The target is RelE from Weissella confusa, the toxin of a toxin-antitoxin addiction module. The site combines a short strand and loop with neighboring helices, and offers hydrophobic side chains alongside several acidic ones.

Target sequence: MEEQLTFPDGLKPVLPNVFLSRVTRFIADNDLKDISEDIYDELEAAVDFLAETNTLPPEYKLHLLVKQPWLGYLEFHLFDDILIIAKYNNRQNTFKFLWIKTHEELHDGNIE

The binder is a nanobody, which starts as: DVQLQESGGGLVQAGGSLRLSCAASGSIFDFFLMGWWRQAPGKEREFVARIFLLVHKKLADSVKGRFTISIDSAENTLALQMNRLKPEDTAVYYCFAQNEDSYWGQGTQVTVSS

A model of the two together, with the target as the first chain:
């Protein structure tokens, strides 16, 4: 049984400068230059979905992370092995993009 | 409050070029989305070009190959280089920027004479 996370109306996606830097490094570190256009396109699509519908389509598999160091963060799949880590702030109704990682990188627990 | 101010509009003959600039009252690098929309008389505002996450550029099909969008870090401005202008490009051009909130400039008139 799947439950789809949804947020109150007026959800504000936020992509801080640190996230931009992490995307640039992620693409370089994982040798993903050839699909960088697809990565940015899908990121923008996710931002649009969040802003317009206050959720993500089911294929993004948006869910809460339950293991340290990620306890309390959200995760969704940009692609099979490209994950976005985010944080929801209920006081501001904001969805903040924070990290982009592979499954291996997520298991390493680096939160920088 | 962020304020956006466009400049560089004017009258140009078909085939000519113009460069639009958009200055922000704060650091232009704080916006994850920046771009240009335009509005001709009697028409709805339409997308022209944008930069997502400071690196990912997209242009409307009608301007691809003729317009270039860029960030001028030294001037702290968003720029739109418009080449091979056509009368159909005549419009008020608006700068747009987005962080947690969305901001629009007042617009600058571009008129392309035949």
């Amino acid at each position: 049984m799947e439950e789809q996370l949804t947020f109150p109306d007026g959800l504000k996606p936020v992509l801080p400068n640190v996230f931009l830097s992490r995307v640039t490094r992620f693409i370089a570190d994982n040798d993903l230059k050839d699909i960088s256009e697809d990565i940015y396109d899908e990121l923008e699509a996710a931002v649009d979905f969040l802003a317009e519908t206050n959720t993500l389509p089911p294929e993004y598999k948006l869910h809460l992370l339950v293991k340290q160091p990620w306890l309390g963060y959200l995760e969704f799949h940009l692609f099979d092995d490209i994950l976005i880590i985010a944080k929801y702030n209920n006081r501001q109704n904001t969805f903040k993009f924070l990290w982009i990682k592979t499954h291996e990188e997520l298991h390493d627990g680096n939160i920088e | 409050d962020v304020q956006l101010q466009e400049s560089g509009g004017g009258l140009v003959q078909a085939g000519g070029s113009l460069r639009l600039s958009c200055a922000a009252s704060g650091s232009i690098f704080d916006f994850f989305l920046m771009g240009w929309w335009r509005q001709a008389p009697g028409k709805e505002r339409e997308f022209v070009a944008r930069i997502f996450l400071l690196v990912h550029k997209k242009l409307a099909d009608s301007v691809k190959g003729r317009f270039t969008i860029s960030i001028d870090s030294a001037e702290n401005t968003l720029a739109l280089q418009m080449n091979r202008l056509k009368p159909e490009d005549t419009a008020v051009y608006y700068c747009f920027a987005q962080n947690e909130d969305s901001y629009w400039g007042q617009g600058t008139q571009v008129t392309v004479s035949s």

Residues are numbered sequentially along each chain, not by an antibody scheme. Every structure and binding outcome here comes from computation, and none from experiment.

In the starting model, CDR1 of the binder meets target Val14, Leu15 and Asn17. CDR2 covers target Leu15, Leu20 and the helical face from Glu37 to Val47, while CDR3 reaches target Lys12 and Val14. Each variant is made from, and compared with, the best binder so far, called the working design.

What does Q98W in CDR3 do?

Prediction: Predicted affinity increases. Binder Gln98 has no stable contact with the target, whereas Trp98 rests against target Pro13, Val47 and Ala51. The broad indole ring probably helps by covering a nonpolar patch between strand and helix that glutamine leaves unused. Q98W joins the working design.

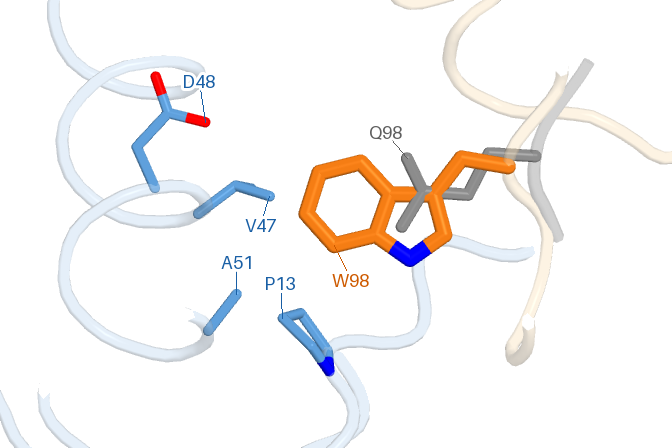
Q98W near target Pro13, Val47 and Ala51, with the old side chain gray, the new one orange and target residues blue. Each close-up shows one of several predicted models, with close polar atoms joined by dashes; the discussion ignores those that don't recur across predictions.

How does a variant with D30R, V55I and D101R fare?

Prediction: It ranks far worse, and no reliable complex is modelled. In the working design, binder Asp30 grazes target Asn17, binder Val55 lies against target Tyr40, and binder Asp101 forms a salt bridge with target Lys12. Arginine at 101 would face a like charge, a plausible cost, though the three effects cannot be separated.

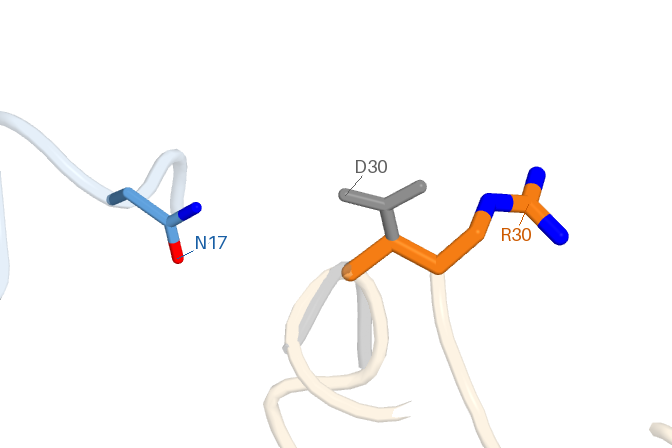
D30R beside target Asn17, overlaid on the working design's pose.

What follows from combining L33H, R50T and F52W?

Prediction: Predicted affinity decreases sharply, and the binder's placement becomes uncertain. All three original residues touch target Glu44, with binder Arg50 supplying a salt bridge. Binder Phe52 also sits among target Leu15, Leu43 and Val47. Threonine gives up the charge pair and tryptophan may crowd the hydrophobic patch, but no single mutation can be blamed.

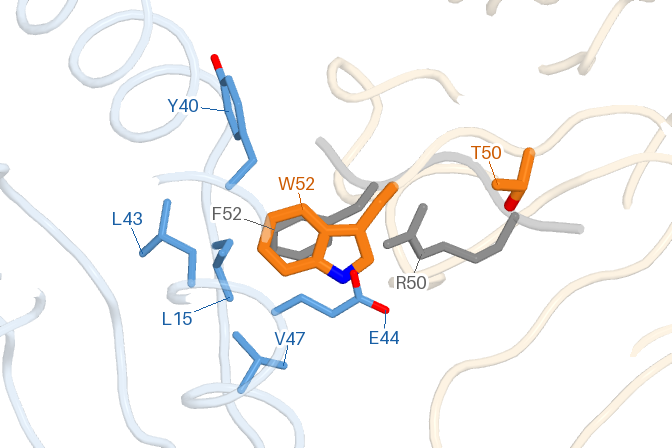
F52W and R50T with target Leu15, Leu43, Glu44 and Val47.

What is the effect of H56N in CDR2?

Prediction: It is predicted to impair binding severely. Binder His56 lies against target Glu37 and Tyr40 and hydrogen-bonds to target Asp41, while the variant has no dependable pose. Asparagine can also form hydrogen bonds, but it is smaller and lacks a ring, so it may reproduce neither the reach nor the packing.

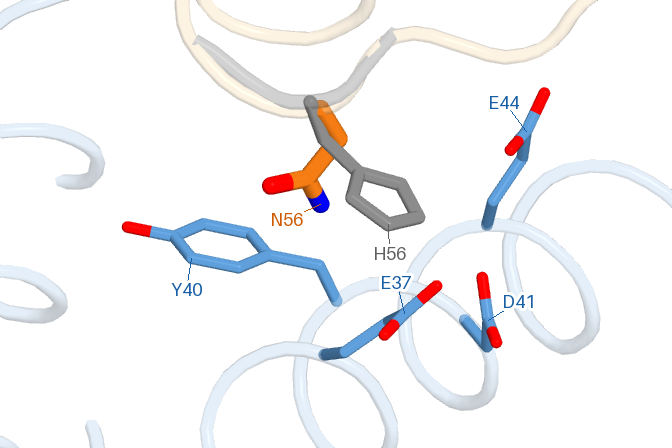
H56N near target Glu37, Tyr40 and Asp41, overlaid on the working design's pose.

What happens with F32A, F52H and V55L together?

Prediction: The variant ranks far worse and cannot be placed with confidence. Binder Phe32 and Phe52 both cover target Leu15 and Val47 in the working design, and binder Val55 touches target Tyr40. Removing one ring and making the other polar probably weakens the hydrophobic center, although the longer leucine could also contribute.

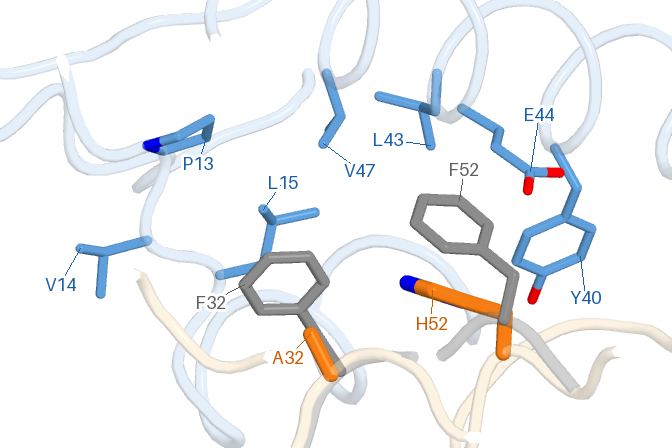
F52H and F32A near target Leu15 and Val47, overlaid on the working design's pose.

How does F32Y in CDR1 compare?

Prediction: Predicted affinity decreases greatly, leaving no trustworthy pose. Tyrosine adds only a hydroxyl to binder Phe32, whose ring meets target Leu15 and Val47. These nonpolar neighbors may offer too little room for that group, or too little compensation for taking it out of water.

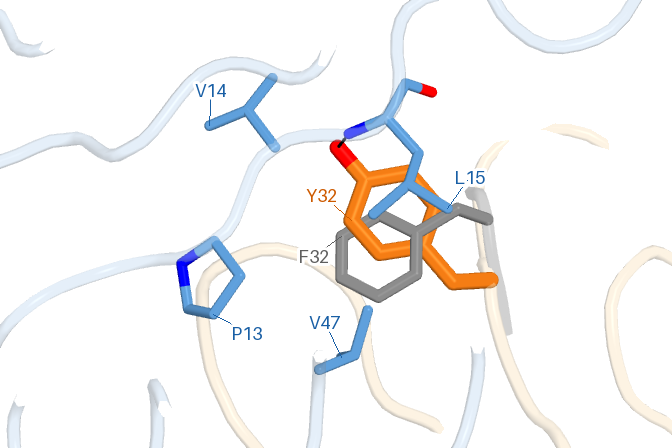
F32Y with target Pro13, Val14, Leu15 and Val47.

What do F52Y, L54I and D101N do as a set?

Prediction: They are predicted to impair binding heavily, and the new contacts cannot be established. The mutations add a hydroxyl to the ring facing target Leu15, Leu43 and Val47, reshape the side chain on target Leu20, and remove the charge paired with target Lys12. Any of these could account for the loss.

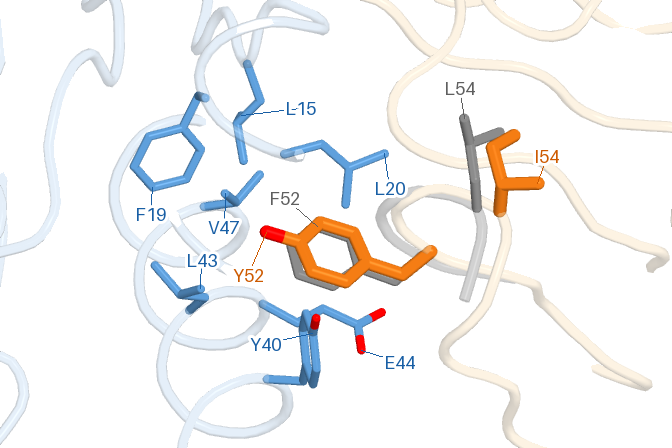
F52Y and L54I near target Leu15, Leu20 and Leu43, overlaid on the working design's pose.

Where does F32L rank?

Prediction: It ranks far worse, with no convincing arrangement on the target. Leucine is still hydrophobic, so that property alone appears insufficient at binder position 32. The length and flat face of phenylalanine may be needed to span target Leu15 and Val47.

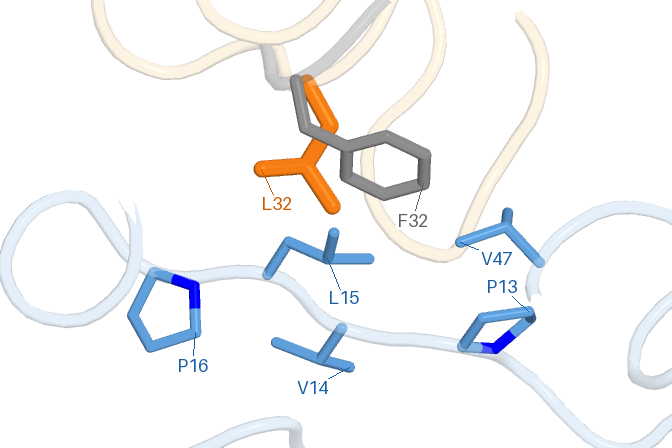
F32L near target Leu15 and Val47, overlaid on the working design's pose.

What comes of W98M?

Prediction: Predicted affinity decreases steeply, and the modelled complex becomes unreliable. Binder Trp98 presents a wide, rigid surface to target Pro13, Val47 and Ala51. Methionine is nonpolar too, but its narrow, flexible chain probably cannot cover the same patch.

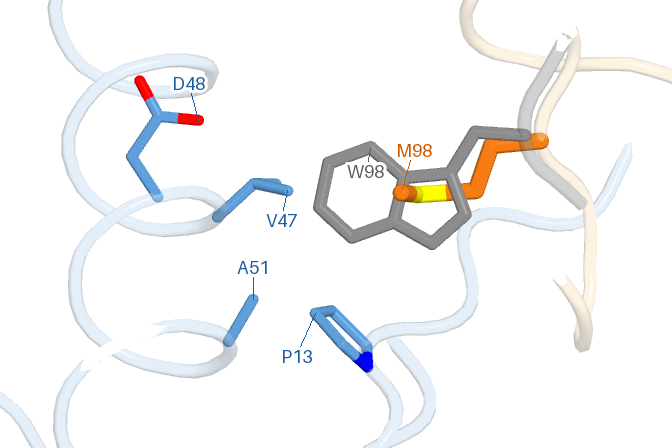
W98M with target Pro13, Val47, Asp48 and Ala51.

How does the binder respond to F52K, L53F and V55I?

Prediction: The variant ranks far worse and has no well-defined pose. The original residues form a nonpolar CDR2 surface over target Leu15, Tyr40, Leu43 and Val47. Lysine would bring a charge into it, while the other mutations add bulk. Burying that charge is a likely penalty, but it is not tested alone.

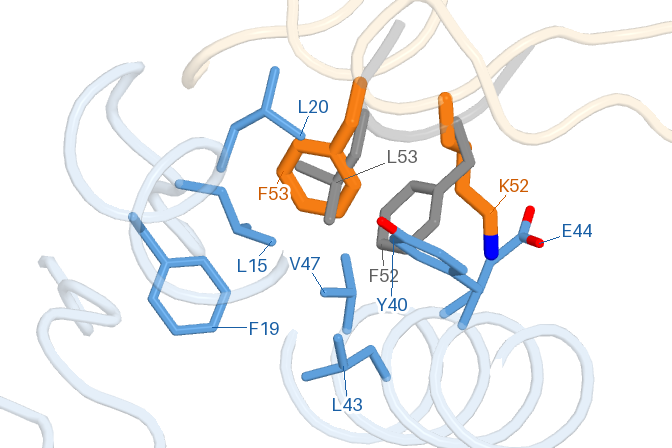
F52K and L53F near target Leu15, Tyr40 and Leu43, overlaid on the working design's pose.

What does W98N change?

Prediction: It is predicted to impair binding. Binder Asn98 makes no lasting contact, so the tryptophan's packing against target Pro13, Val47 and Ala51 is lost. Like the original glutamine, this polar amide seems poorly matched to a nonpolar patch. The contacts do not explain why it costs less than methionine.

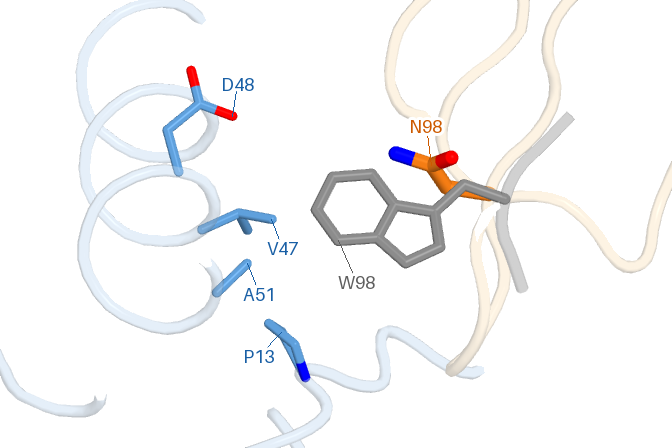
W98N with target Pro13, Val47, Asp48 and Ala51.

What is the result of F32H?

Prediction: Predicted affinity decreases by a wide margin, and no credible pose emerges. Histidine keeps a flat ring at binder position 32, but a smaller and more polar one, which presumably suits target Leu15 and Val47 less well than phenylalanine.

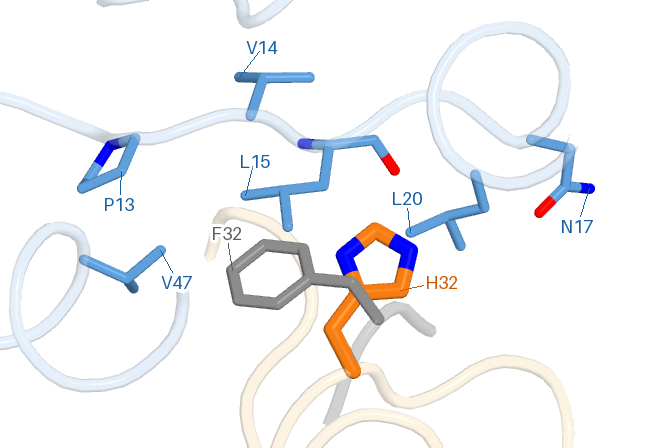
F32H with target Pro13, Val14, Leu15 and Val47.

How does L53H fare?

Prediction: It ranks far worse, with the binder's position left in doubt. Binder Leu53 nestles against target Leu15 and Tyr40. Histidine would put polar nitrogens and a rigid ring into that largely hydrophobic space, probably a mismatch in both chemistry and shape.

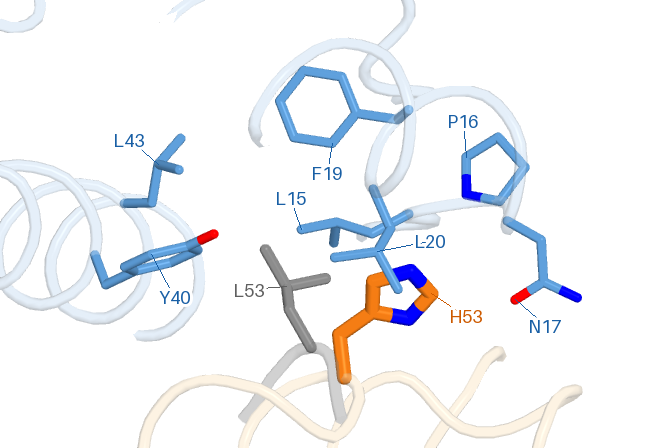
L53H near target Leu15 and Tyr40, overlaid on the working design's pose.

What happens with S102K in CDR3?

Prediction: Predicted affinity increases greatly. Neither serine nor lysine at binder position 102 makes a consistent contact with the target, so direct contacts do not explain the gain. An added positive charge might complement this generally acidic target or influence the loop's shape, but both ideas are conjecture. The working design now carries Q98W and S102K.

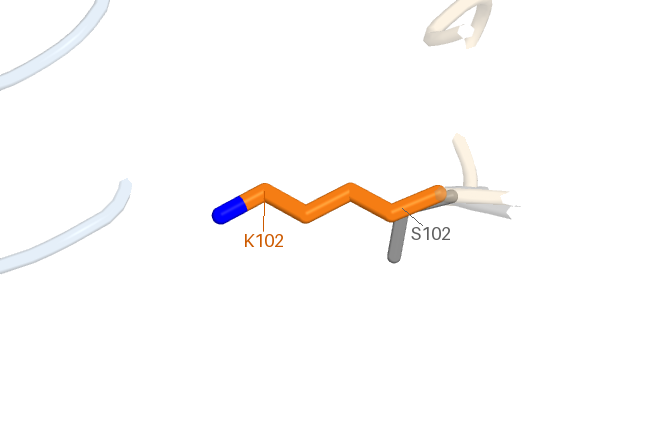
S102K, with no target residue close enough to be drawn.

What does F32Y do with Lys102 present in the binder?

Prediction: It is again predicted to impair binding strongly. This time binder Tyr32 keeps the packing against target Leu15 and Val47 and adds a hydrogen bond to the backbone of target Pro13. Binder Leu53 also gains contact with target Leu20. These additions do not explain the drop, though burying the hydroxyl may cost more than its bond returns.

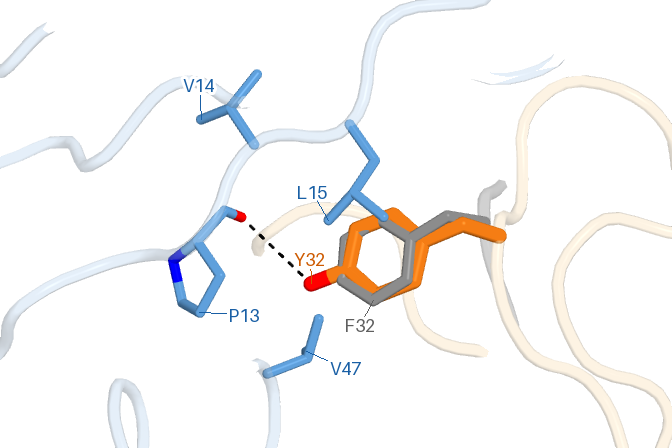
F32Y with target Pro13, Val14, Leu15 and Val47.

Where does H56M rank?

Prediction: It ranks worse. Binder Met56 still lies against target Glu37 and Tyr40, but the histidine's hydrogen bond to target Asp41 disappears. This suggests that the acidic edge of the site rewards a polar partner as well as packing.

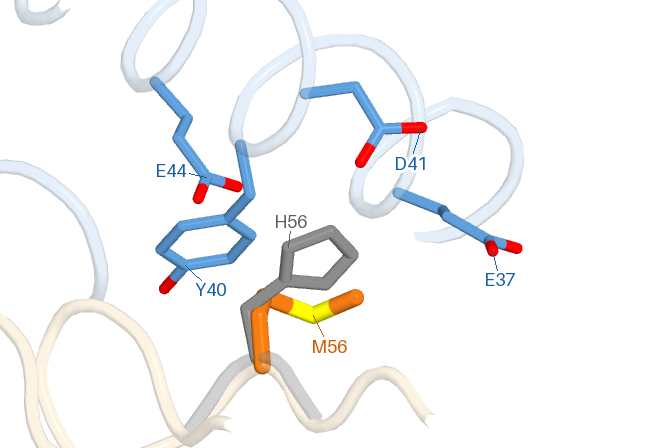
H56M with target Glu37, Tyr40, Asp41 and Glu44.

What is the effect of H56F?

Prediction: Predicted affinity decreases. Binder Phe56 touches target Glu37, Tyr40 and Asp41 but cannot make histidine's hydrogen bond, and binder Phe52 loses contact with target Val47. Taken with the asparagine and methionine variants, this suggests that histidine fits because it combines a ring with a well-placed polar group.

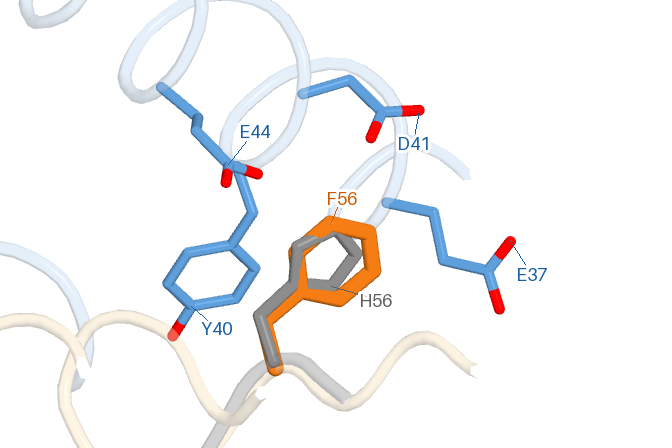
H56F with target Glu37, Tyr40, Asp41 and Glu44.

What follows from combining I28V, R50K and L54Q?

Prediction: The combination is predicted to improve binding. Binder position 28 has no persistent target contact before or after, and binder Lys50 preserves arginine's packing and salt bridge with target Glu44. Binder Gln54 keeps leucine's contact with target Leu20 and adds a hydrogen bond to target Asn17. That bond is a plausible source of the gain, but no variant isolates it. All three mutations enter the working design.

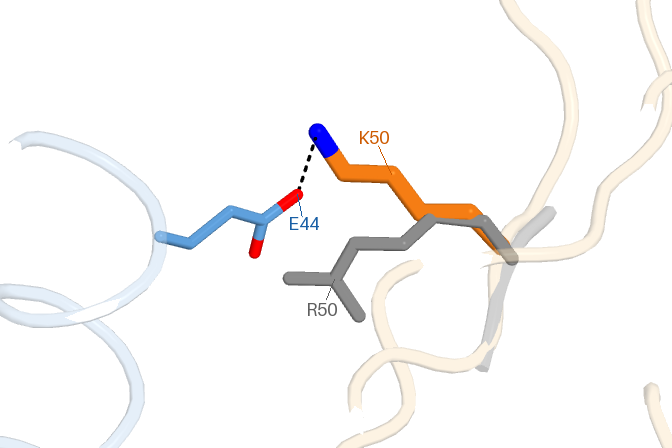
R50K beside target Glu44.

How does a variant with F29A, F32Y and L53I fare?

Prediction: It ranks far worse. Binder Phe29 makes a backbone hydrogen bond to target Asn17, which alanine only brushes. Binder Tyr32 bonds to the backbone of target Pro13 and retains target Leu15 but loses target Val47. Binder Ile53 stays on target Tyr40 while trading target Leu15 for Leu20.

Elsewhere, binder Lys50 loses its packing against target Glu44, binder Phe52 parts from target Val47, and binder Gln54 loses its bond to target Asn17. The interface seems to shift broadly. F32Y is a suspect because it ranks poorly alone, but the others may contribute, and none is kept.

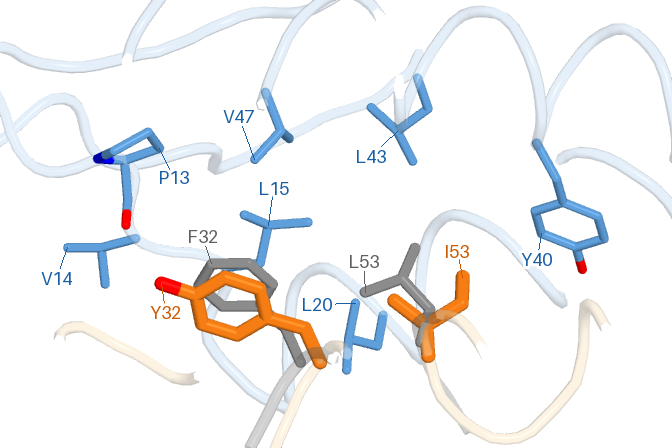
F32Y and L53I with target Pro13, Leu15, Leu20, Tyr40 and Val47.

The best design overall carries I28V, R50K, L54Q, Q98W and S102K. It ranks far better than the starting nanobody, and its interface is modelled with confidence.

Final sequence: DVQLQESGGGLVQAGGSLRLSCAASGSVFDFFLMGWWRQAPGKEREFVAKIFLQVHKKLADSVKGRFTISIDSAENTLALQMNRLKPEDTAVYYCFAWNEDKYWGQGTQVTVSS

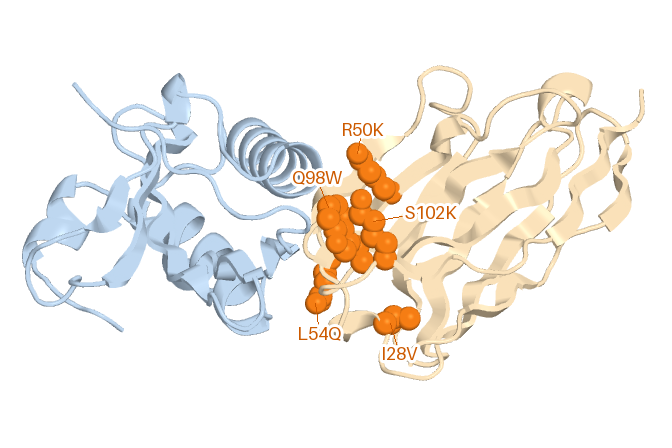
The final complex, with the target pale blue, the binder pale orange and side chains that differ from the start as orange spheres.

Against this target, the predictions favor a closely fitted hydrophobic center. Binder Phe32 and Phe52 cover target Leu15 and Val47, binder Leu53 and Val55 meet target Tyr40, and binder Trp98 spreads a large ring over target Pro13, Val47 and Ala51. Single mutations support the choices at 32, 53 and 98, whereas 52 and 55 change only in combinations.

Around that center, they favor complementary polar groups. Binder His56 offers a ring and a hydrogen bond to target Asp41. In the final model, binder Lys50, Lys58 and Asp101 form salt bridges with target Glu44, Asp41 and Lys12, respectively, and binder Phe29 and Gln54 make hydrogen bonds with target Asn17, the former through backbone. Lysine at binder position 102 is strongly favored despite having no steady partner.

The predictions argue against polar rings at binder positions 32 and 53, smaller side chains at 32 and 98, and nonpolar or shorter replacements for binder His56. They also caution against choosing a mutation just for an extra hydrogen bond, since tyrosine at 32 can gain one while predicted affinity falls sharply.